The binder covers a stretch of β-strands on the target, along with neighbouring loops and the edge of a helix, a surface rich in aromatic side chains and dotted with charges. The target is a Roseobacteraceae acetolactate synthase, or possibly one domain of it, and the binder is a helical, 76-residue minibinder.

Target sequence: MCAAMLLLASPLAAAEVPSGQEVVLHEVLVDAQETVTWLRFRFLTPQIAAGATQVSFDVAGQDMLHLCETVALPYIDEYTLSGDKVVISFMDRITEFGQPDPDAVQYFESFRPENGVCMWDEF

Starting binder: MTEEERERKIEEIMEVVRSEPRLPEEFLERNAAFLRKKLEENEGNLEGQKEAVKIVFGPLGLSPEAVEKMFEILEQ

Predicted starting complex, target first:
Amino acid sequence: MCAAMLLLASPLAAAEVPSGQEVVLHEVLVDAQETVTWLRFRFLTPQIAAGATQVSFDVAGQDMLHLCETVALPYIDEYTLSGDKVVISFMDRITEFGQPDPDAVQYFESFRPENGVCMWDEF
Amino acid sequence: MTEEERERKIEEIMEVVRSEPRLPEEFLERNAAFLRKKLEENEGNLEGQKEAVKIVFGPLGLSPEAVEKMFEILEQ
């Protein structure tokens, strides 16, 4: 846990995604574990909160793939990051990574970067 | 382990996952299926099963305490 290298993202303009929901990159983490290094891109996405207008996990899946390819991969290249997996995560409110928050809605998808694209992780 | 024992362990491990942030049901079902596959592939191999738990649930960034609970379940 303490082995993670924090790379704090500056506040960025909202990224555009297929669903049209609001998406703000909150934090980038290089999470180096013993056998896997997770490159985590954590986005604030208020519209996944429970309610009549909730962006569902299925709809958000295409947004996460899009962000992996248009935000995460270019970021990884620009900062020369090294890792095995890209994790795209959405949260309806700001949470601290690694701290339980049972009231927050979060979506997670893991991808394998391969030749400029993000492949869905099948483990 | 027996099939009944494996399903019990999967259910108990998924309860640890449910104590984390609110997760969509589809995600939970998919990850339980990944876990089942990995436990079957690592039958009789406790260390392989522990590694599988870390990989399958790694995207969530679970606390060390949660991972340790999962290990204890596997060890039963």

Every structure and outcome here comes from computation, not from an assay. Each step makes one mutation in the working design, the best binder so far, and only improvements carry forward.

## Step 1: Arginine at 34

Would we expect p.Phe34Arg to weaken binding? No, predicted binding is comparable, so the working design stays. In the binder's second helix, arginine lies against target Phe123 as phenylalanine does. It adds a hydrogen bond to the backbone of target Asp121, with no clear benefit.

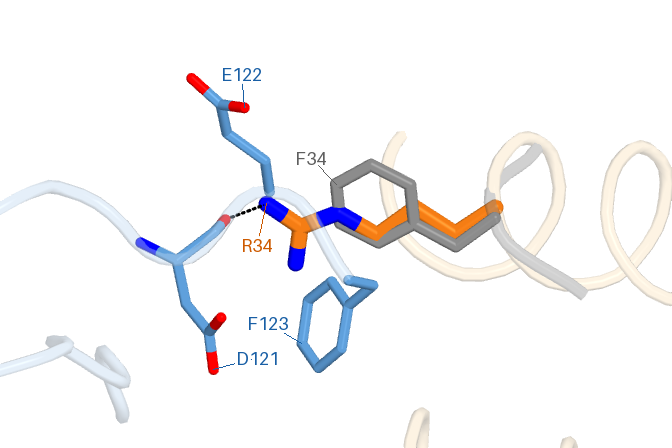
The p.Phe34Arg site, with the old side chain gray, the new one orange, and target Asp121, Glu122 and Phe123 blue. The close-ups each come from a single predicted structure, whose polar contacts are dashed; a bond that most other predictions lack is treated as absent in the text.

## Step 2: Isoleucine at 27

Would the p.Phe27Ile variant bind the target better or worse than the working design? Far worse, by prediction. The original ring, on the second helix, spans target Phe57 and Phe108, while isoleucine reaches only Phe57. New contacts elsewhere with target Pro100 apparently cannot replace that aromatic bridge.

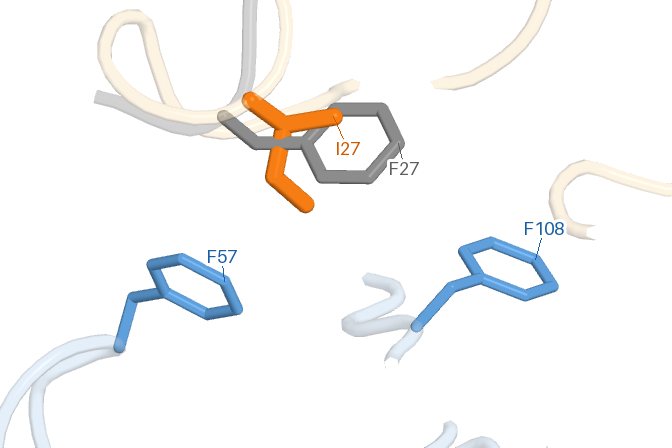
The p.Phe27Ile site with target Phe57 and Phe108.

## Step 3: Isoleucine at 60

Is p.Leu60Ile likely to reinforce the interaction? No, the predicted interaction is much the same, and leucine stays. Both isomers rest against target Phe108 from the third helix, suggesting that either branching pattern fits.

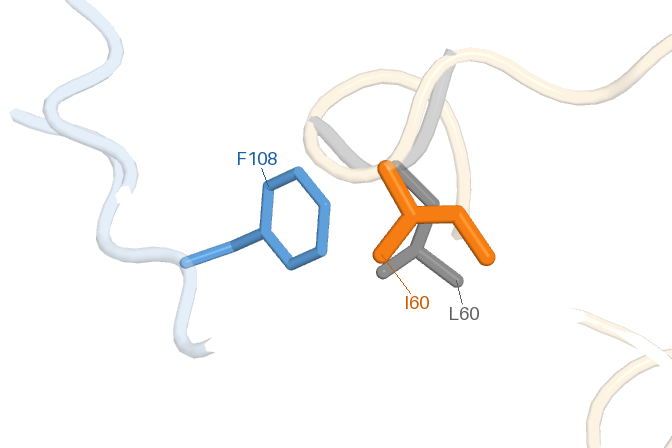
The p.Leu60Ile site beside target Phe108.

## Step 4: Methionine at 64

Does p.Pro64Met make a poorer binder? Yes, a far poorer one in the prediction. Neither residue makes steady target contact from the fourth helix. Elsewhere, binder Ile55 loses target Val36, and target Phe123 trades binder Lys38 and Ile55 for Arg30 and Lys37. Proline's rigidity may help position the helices.

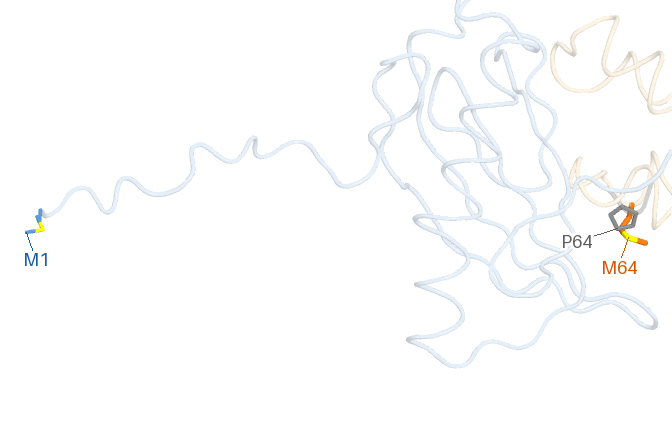
The p.Pro64Met site, with target Met1 drawn.

## Step 5: Phenylalanine at 60

Does the p.Leu60Phe variant bind more tightly? No, computed binding is much weaker. Both side chains meet target Phe108, so the contacts alone don't explain the drop. The ring may simply be too bulky.

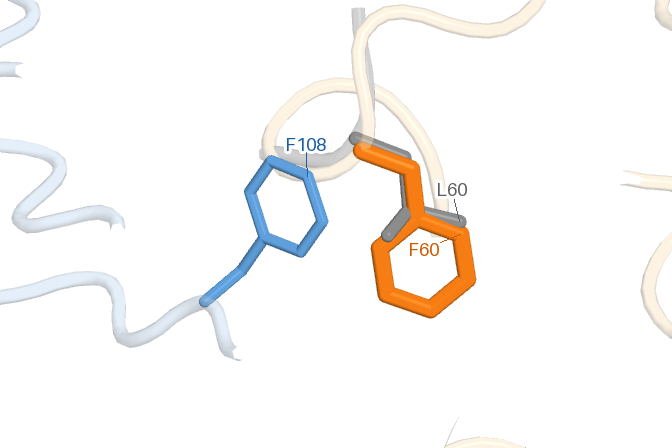
The p.Leu60Phe site beside target Phe108.

## Step 6: Serine at 26

Tighter or looser after p.Glu26Ser? Neither, really, says the prediction, so glutamate stays. On the second helix, it leans on target Phe57 but sits near the negative charge of target Asp58. Serine only grazes both, so lost packing may offset relief from repulsion.

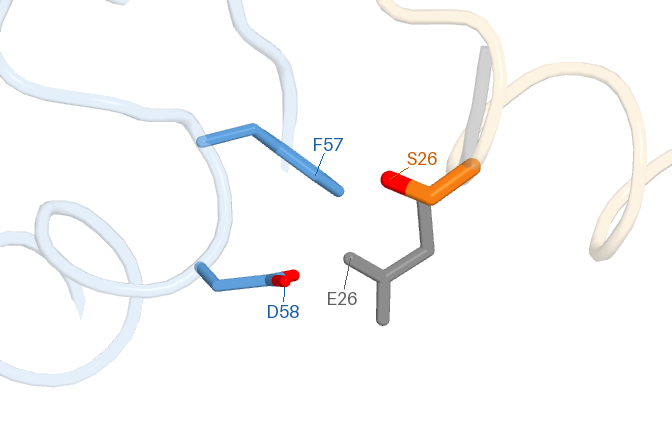
The p.Glu26Ser site with target Phe57 and Asp58.

## Step 7: Lysine at 60

Should we anticipate weaker binding from p.Leu60Lys? Yes, much weaker binding is predicted. The binder can no longer be placed with confidence. A charge where leucine meets target Phe108 is plausibly costly to bury.

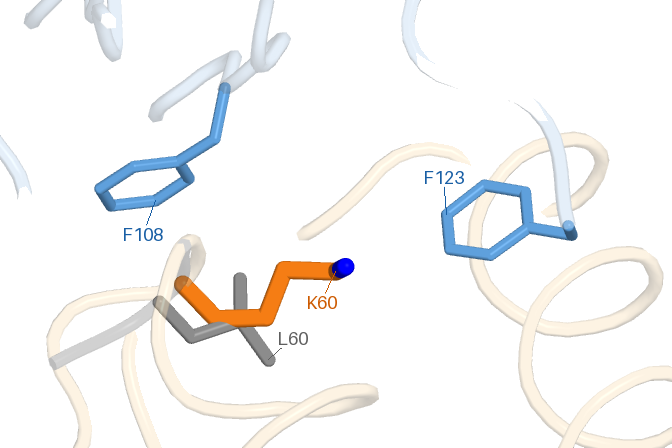
The p.Leu60Lys site with target Phe108 and Phe123.

## Step 8: Aspartate at 27

Would the p.Phe27Asp variant bind better or worse? It is predicted to bind far worse. No reliable arrangement emerges, but a short, charged side chain seems a poor substitute for a ring touching target Phe57 and Phe108.

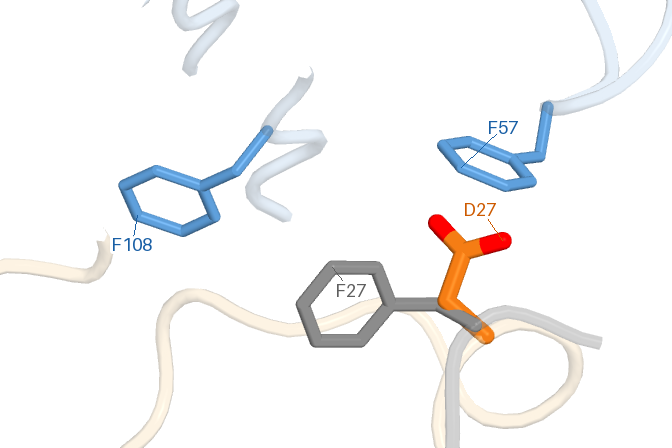
The p.Phe27Asp variant laid onto the earlier design's pose, with target Phe57 and Phe108.

## Step 9: Glutamate at 59

Might p.Pro59Glu strengthen the interaction? No, it severely undermines the modelled interaction. This third-helix proline nestles among target Trp38, Val87, Ser110 and Phe123, while its backbone hydrogen-bonds to target Arg40. With glutamate the binder's placement is uncertain, perhaps because this largely nonpolar patch disfavors charge.

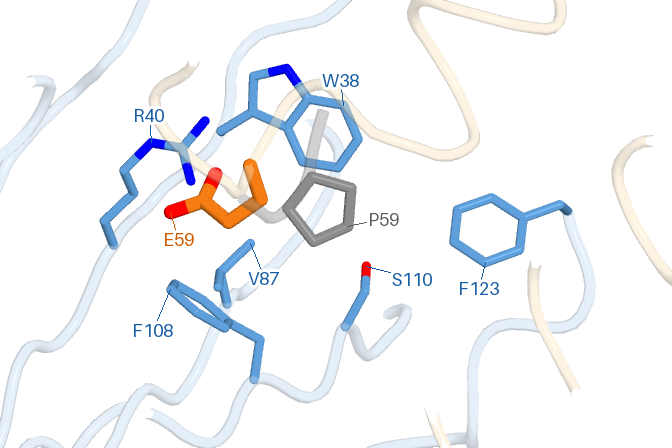
The p.Pro59Glu variant laid onto the earlier design's pose, with target Trp38, Arg40, Val87, Phe108, Ser110 and Phe123.

## Step 10: Valine at 27

Is the p.Phe27Val variant a poorer binder? Yes, its predicted binding falls sharply. Like isoleucine, valine keeps target Phe57 and loses target Phe108. Being hydrophobic seems insufficient without the ring's reach.

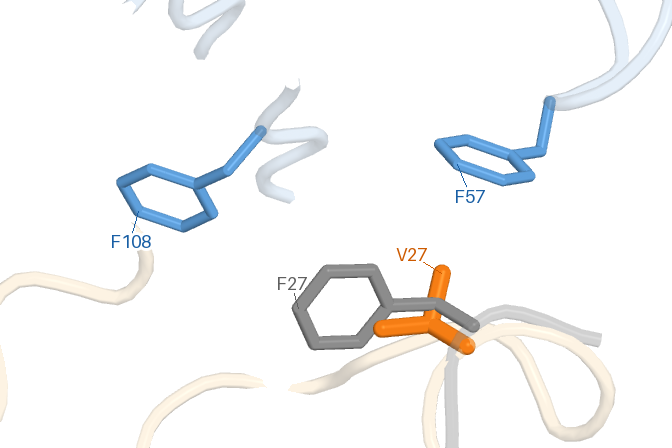
The p.Phe27Val site with target Phe57 and Phe108.

## Step 11: Glutamine at 20

Does p.Glu20Gln tighten binding? Yes, predicted binding is tighter, and the mutation joins the working design. Either residue only brushes target Pro100 from the first helix, but binder Arg22 gains a salt bridge to target Asp103. Removing a negative charge may ease the approach to this acidic loop.

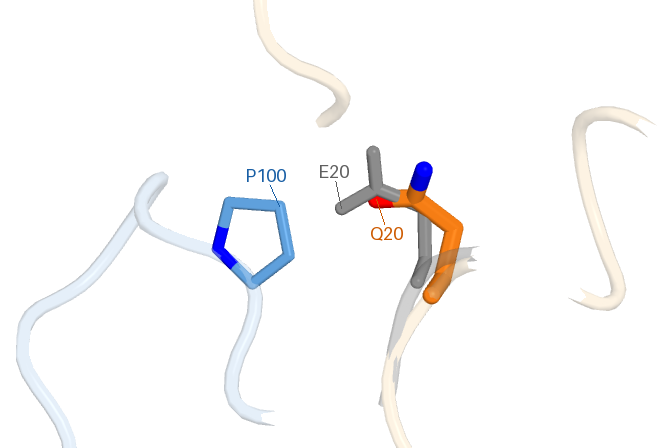
The p.Glu20Gln site beside target Pro100.

## Step 12: Tyrosine at 24

A firmer or looser hold with p.Pro24Tyr? Much looser, as modelled. This loop proline touches target Phe57 and Tyr107, whereas tyrosine keeps only Phe57. Binder Arg22 also loses its salt bridge, plus its packing and backbone hydrogen bond with target Ala104. Proline probably holds the loop in shape.

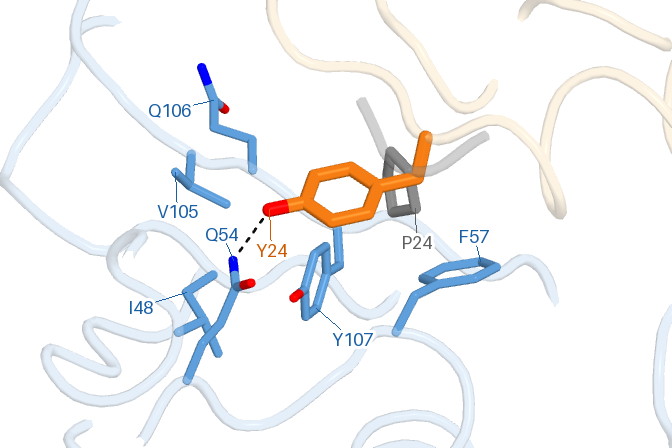
The p.Pro24Tyr site with target residues including Phe57, Val105, Gln106 and Tyr107.

## Step 13: Glutamate at 55

Would we expect p.Ile55Glu to reduce binding? No, comparable binding is predicted, and isoleucine stays. Third-helix packing against target Val36 and Phe123 gives way to glancing contacts, and binder Arg22 loses its salt bridge. A new hydrogen bond from binder Lys37 to the backbone of target Phe123 may compensate.

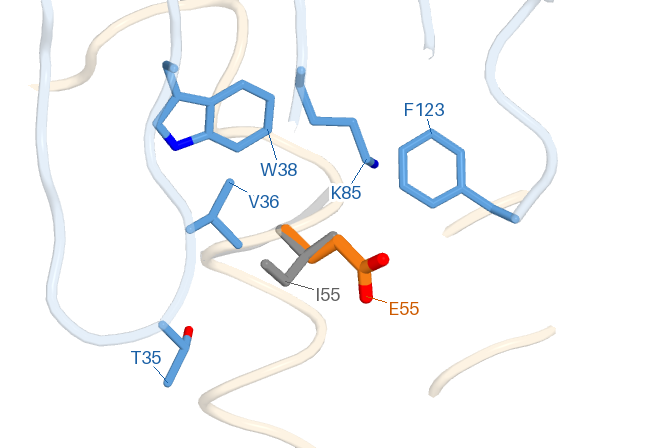
The p.Ile55Glu site with target Thr35, Val36, Trp38, Lys85 and Phe123.

## Step 14: Threonine at 60

Would the p.Leu60Thr variant bind better or worse than the working design? Worse, in the prediction. Threonine still meets target Phe108, though binder Phe34 loses target Glu122. Smaller and more polar than leucine or isoleucine, threonine probably covers the target ring less well.

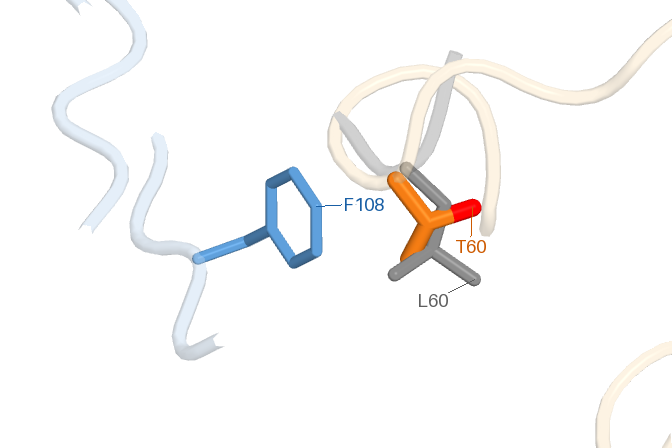
The p.Leu60Thr site beside target Phe108.

## Step 15: Serine at 61

Is p.Gly61Ser likely to reinforce the interaction? No, it is predicted to weaken it. This loop glycine skims the target, whereas serine presses against target Phe97 and Phe108. Those contacts may reflect crowding, or the turn may need glycine's backbone freedom.

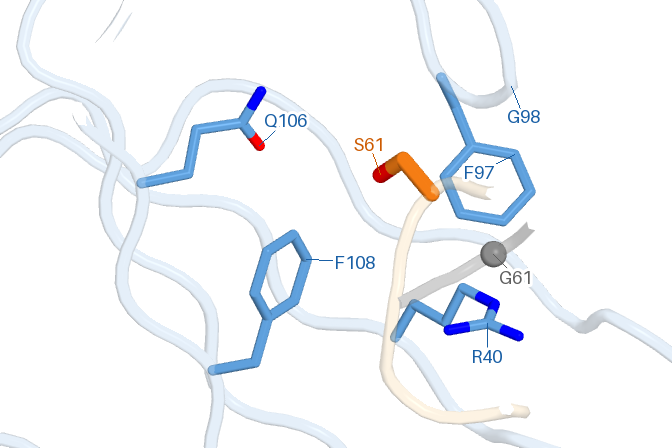
The p.Gly61Ser site with target Arg40, Phe97, Gly98, Gln106 and Phe108.

## Step 16: Tryptophan at 34

Does p.Phe34Trp give a poorer binder? No, it gives a better predicted binder, which becomes the working design. The larger ring keeps target Glu122 and Phe123 and reaches Asp121, while binder Lys37 gains packing and a hydrogen bond with target Phe123. Broader coverage of the target's tail may explain the gain.

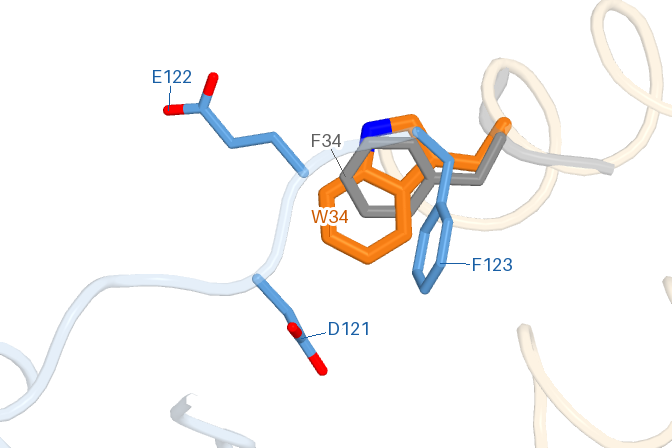
The p.Phe34Trp site with target Asp121, Glu122 and Phe123.

## Step 17: Methionine at 21

Does the p.Pro21Met variant bind more tightly? Yes, by prediction, and the mutation is kept. In this loop, proline contacts target Gln106, and methionine extends to Phe108 as well. Binder Gln20 gains packing on target Pro100 and a backbone hydrogen bond with Asp101. Together these seem to outweigh the contacts that binder Lys37 and Ile55 lose with target Phe123.

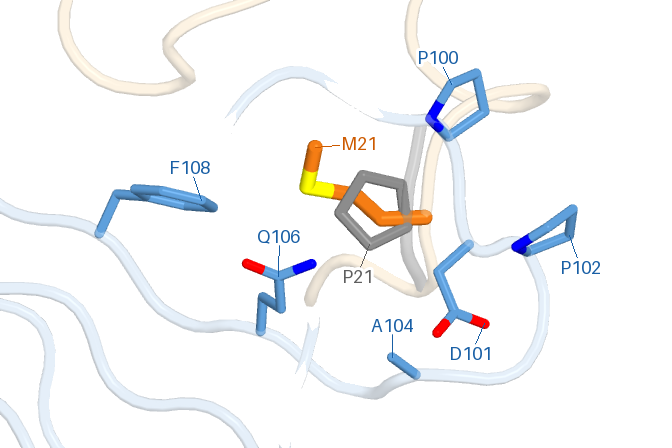
The p.Pro21Met site with target residues including Pro100, Asp101, Gln106 and Phe108.

## Step 18: Tyrosine at 34

Tighter or looser after p.Trp34Tyr? Neither, as computed, so tryptophan stays. Tyrosine gives up target Glu122 but keeps Phe123, suggesting that the aromatic contact matters more.

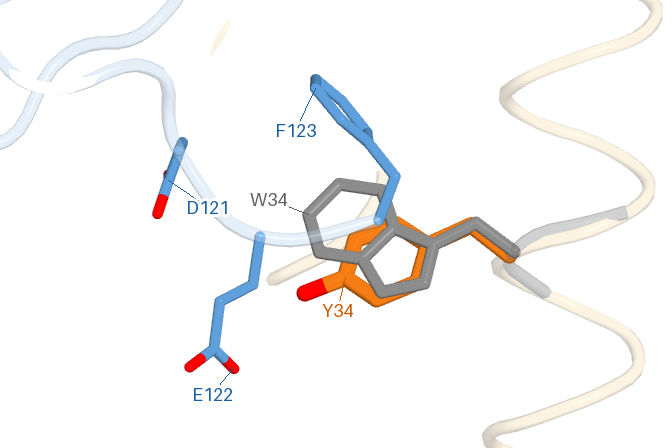
The p.Trp34Tyr site with target Asp121, Glu122 and Phe123.

## The resulting design

The best design is p.Glu20Gln/p.Pro21Met/p.Phe34Trp, predicted to bind far better than the start.

Its sequence: MTEEERERKIEEIMEVVRSQMRLPEEFLERNAAWLRKKLEENEGNLEGQKEAVKIVFGPLGLSPEAVEKMFEILEQ

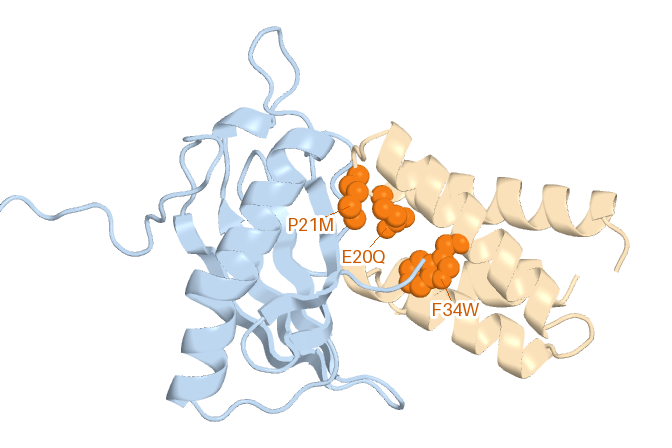
The whole complex, with the target pale blue, the binder pale orange and the mutated side chains as orange spheres.

## What this target wants

The predictions favor a close fit around target Phe57 and Phe108. On the binder, that means phenylalanine at 27, leucine or isoleucine at 60, and a long, flexible methionine at 21. Binder Pro24 and Pro59 add compact packing, the latter by target Trp38.

At the edges, they favor neutral glutamine at binder position 20, beside the target's acidic loop, and tryptophan or tyrosine at 34, against target Phe123. The modelled interface also holds backbone hydrogen bonds from binder Gln20, Arg22, Gly58 and Pro59, and a salt bridge from binder Arg30 to target Glu109, whose value goes untested.

The predictions argue against smaller side chains at binder position 27, charges at 27, 59 or 60, and a bulky ring or polar group at 60. They also favor leaving binder Pro24, Gly61 and Pro64 alone, even though the last two make little or no contact with the target.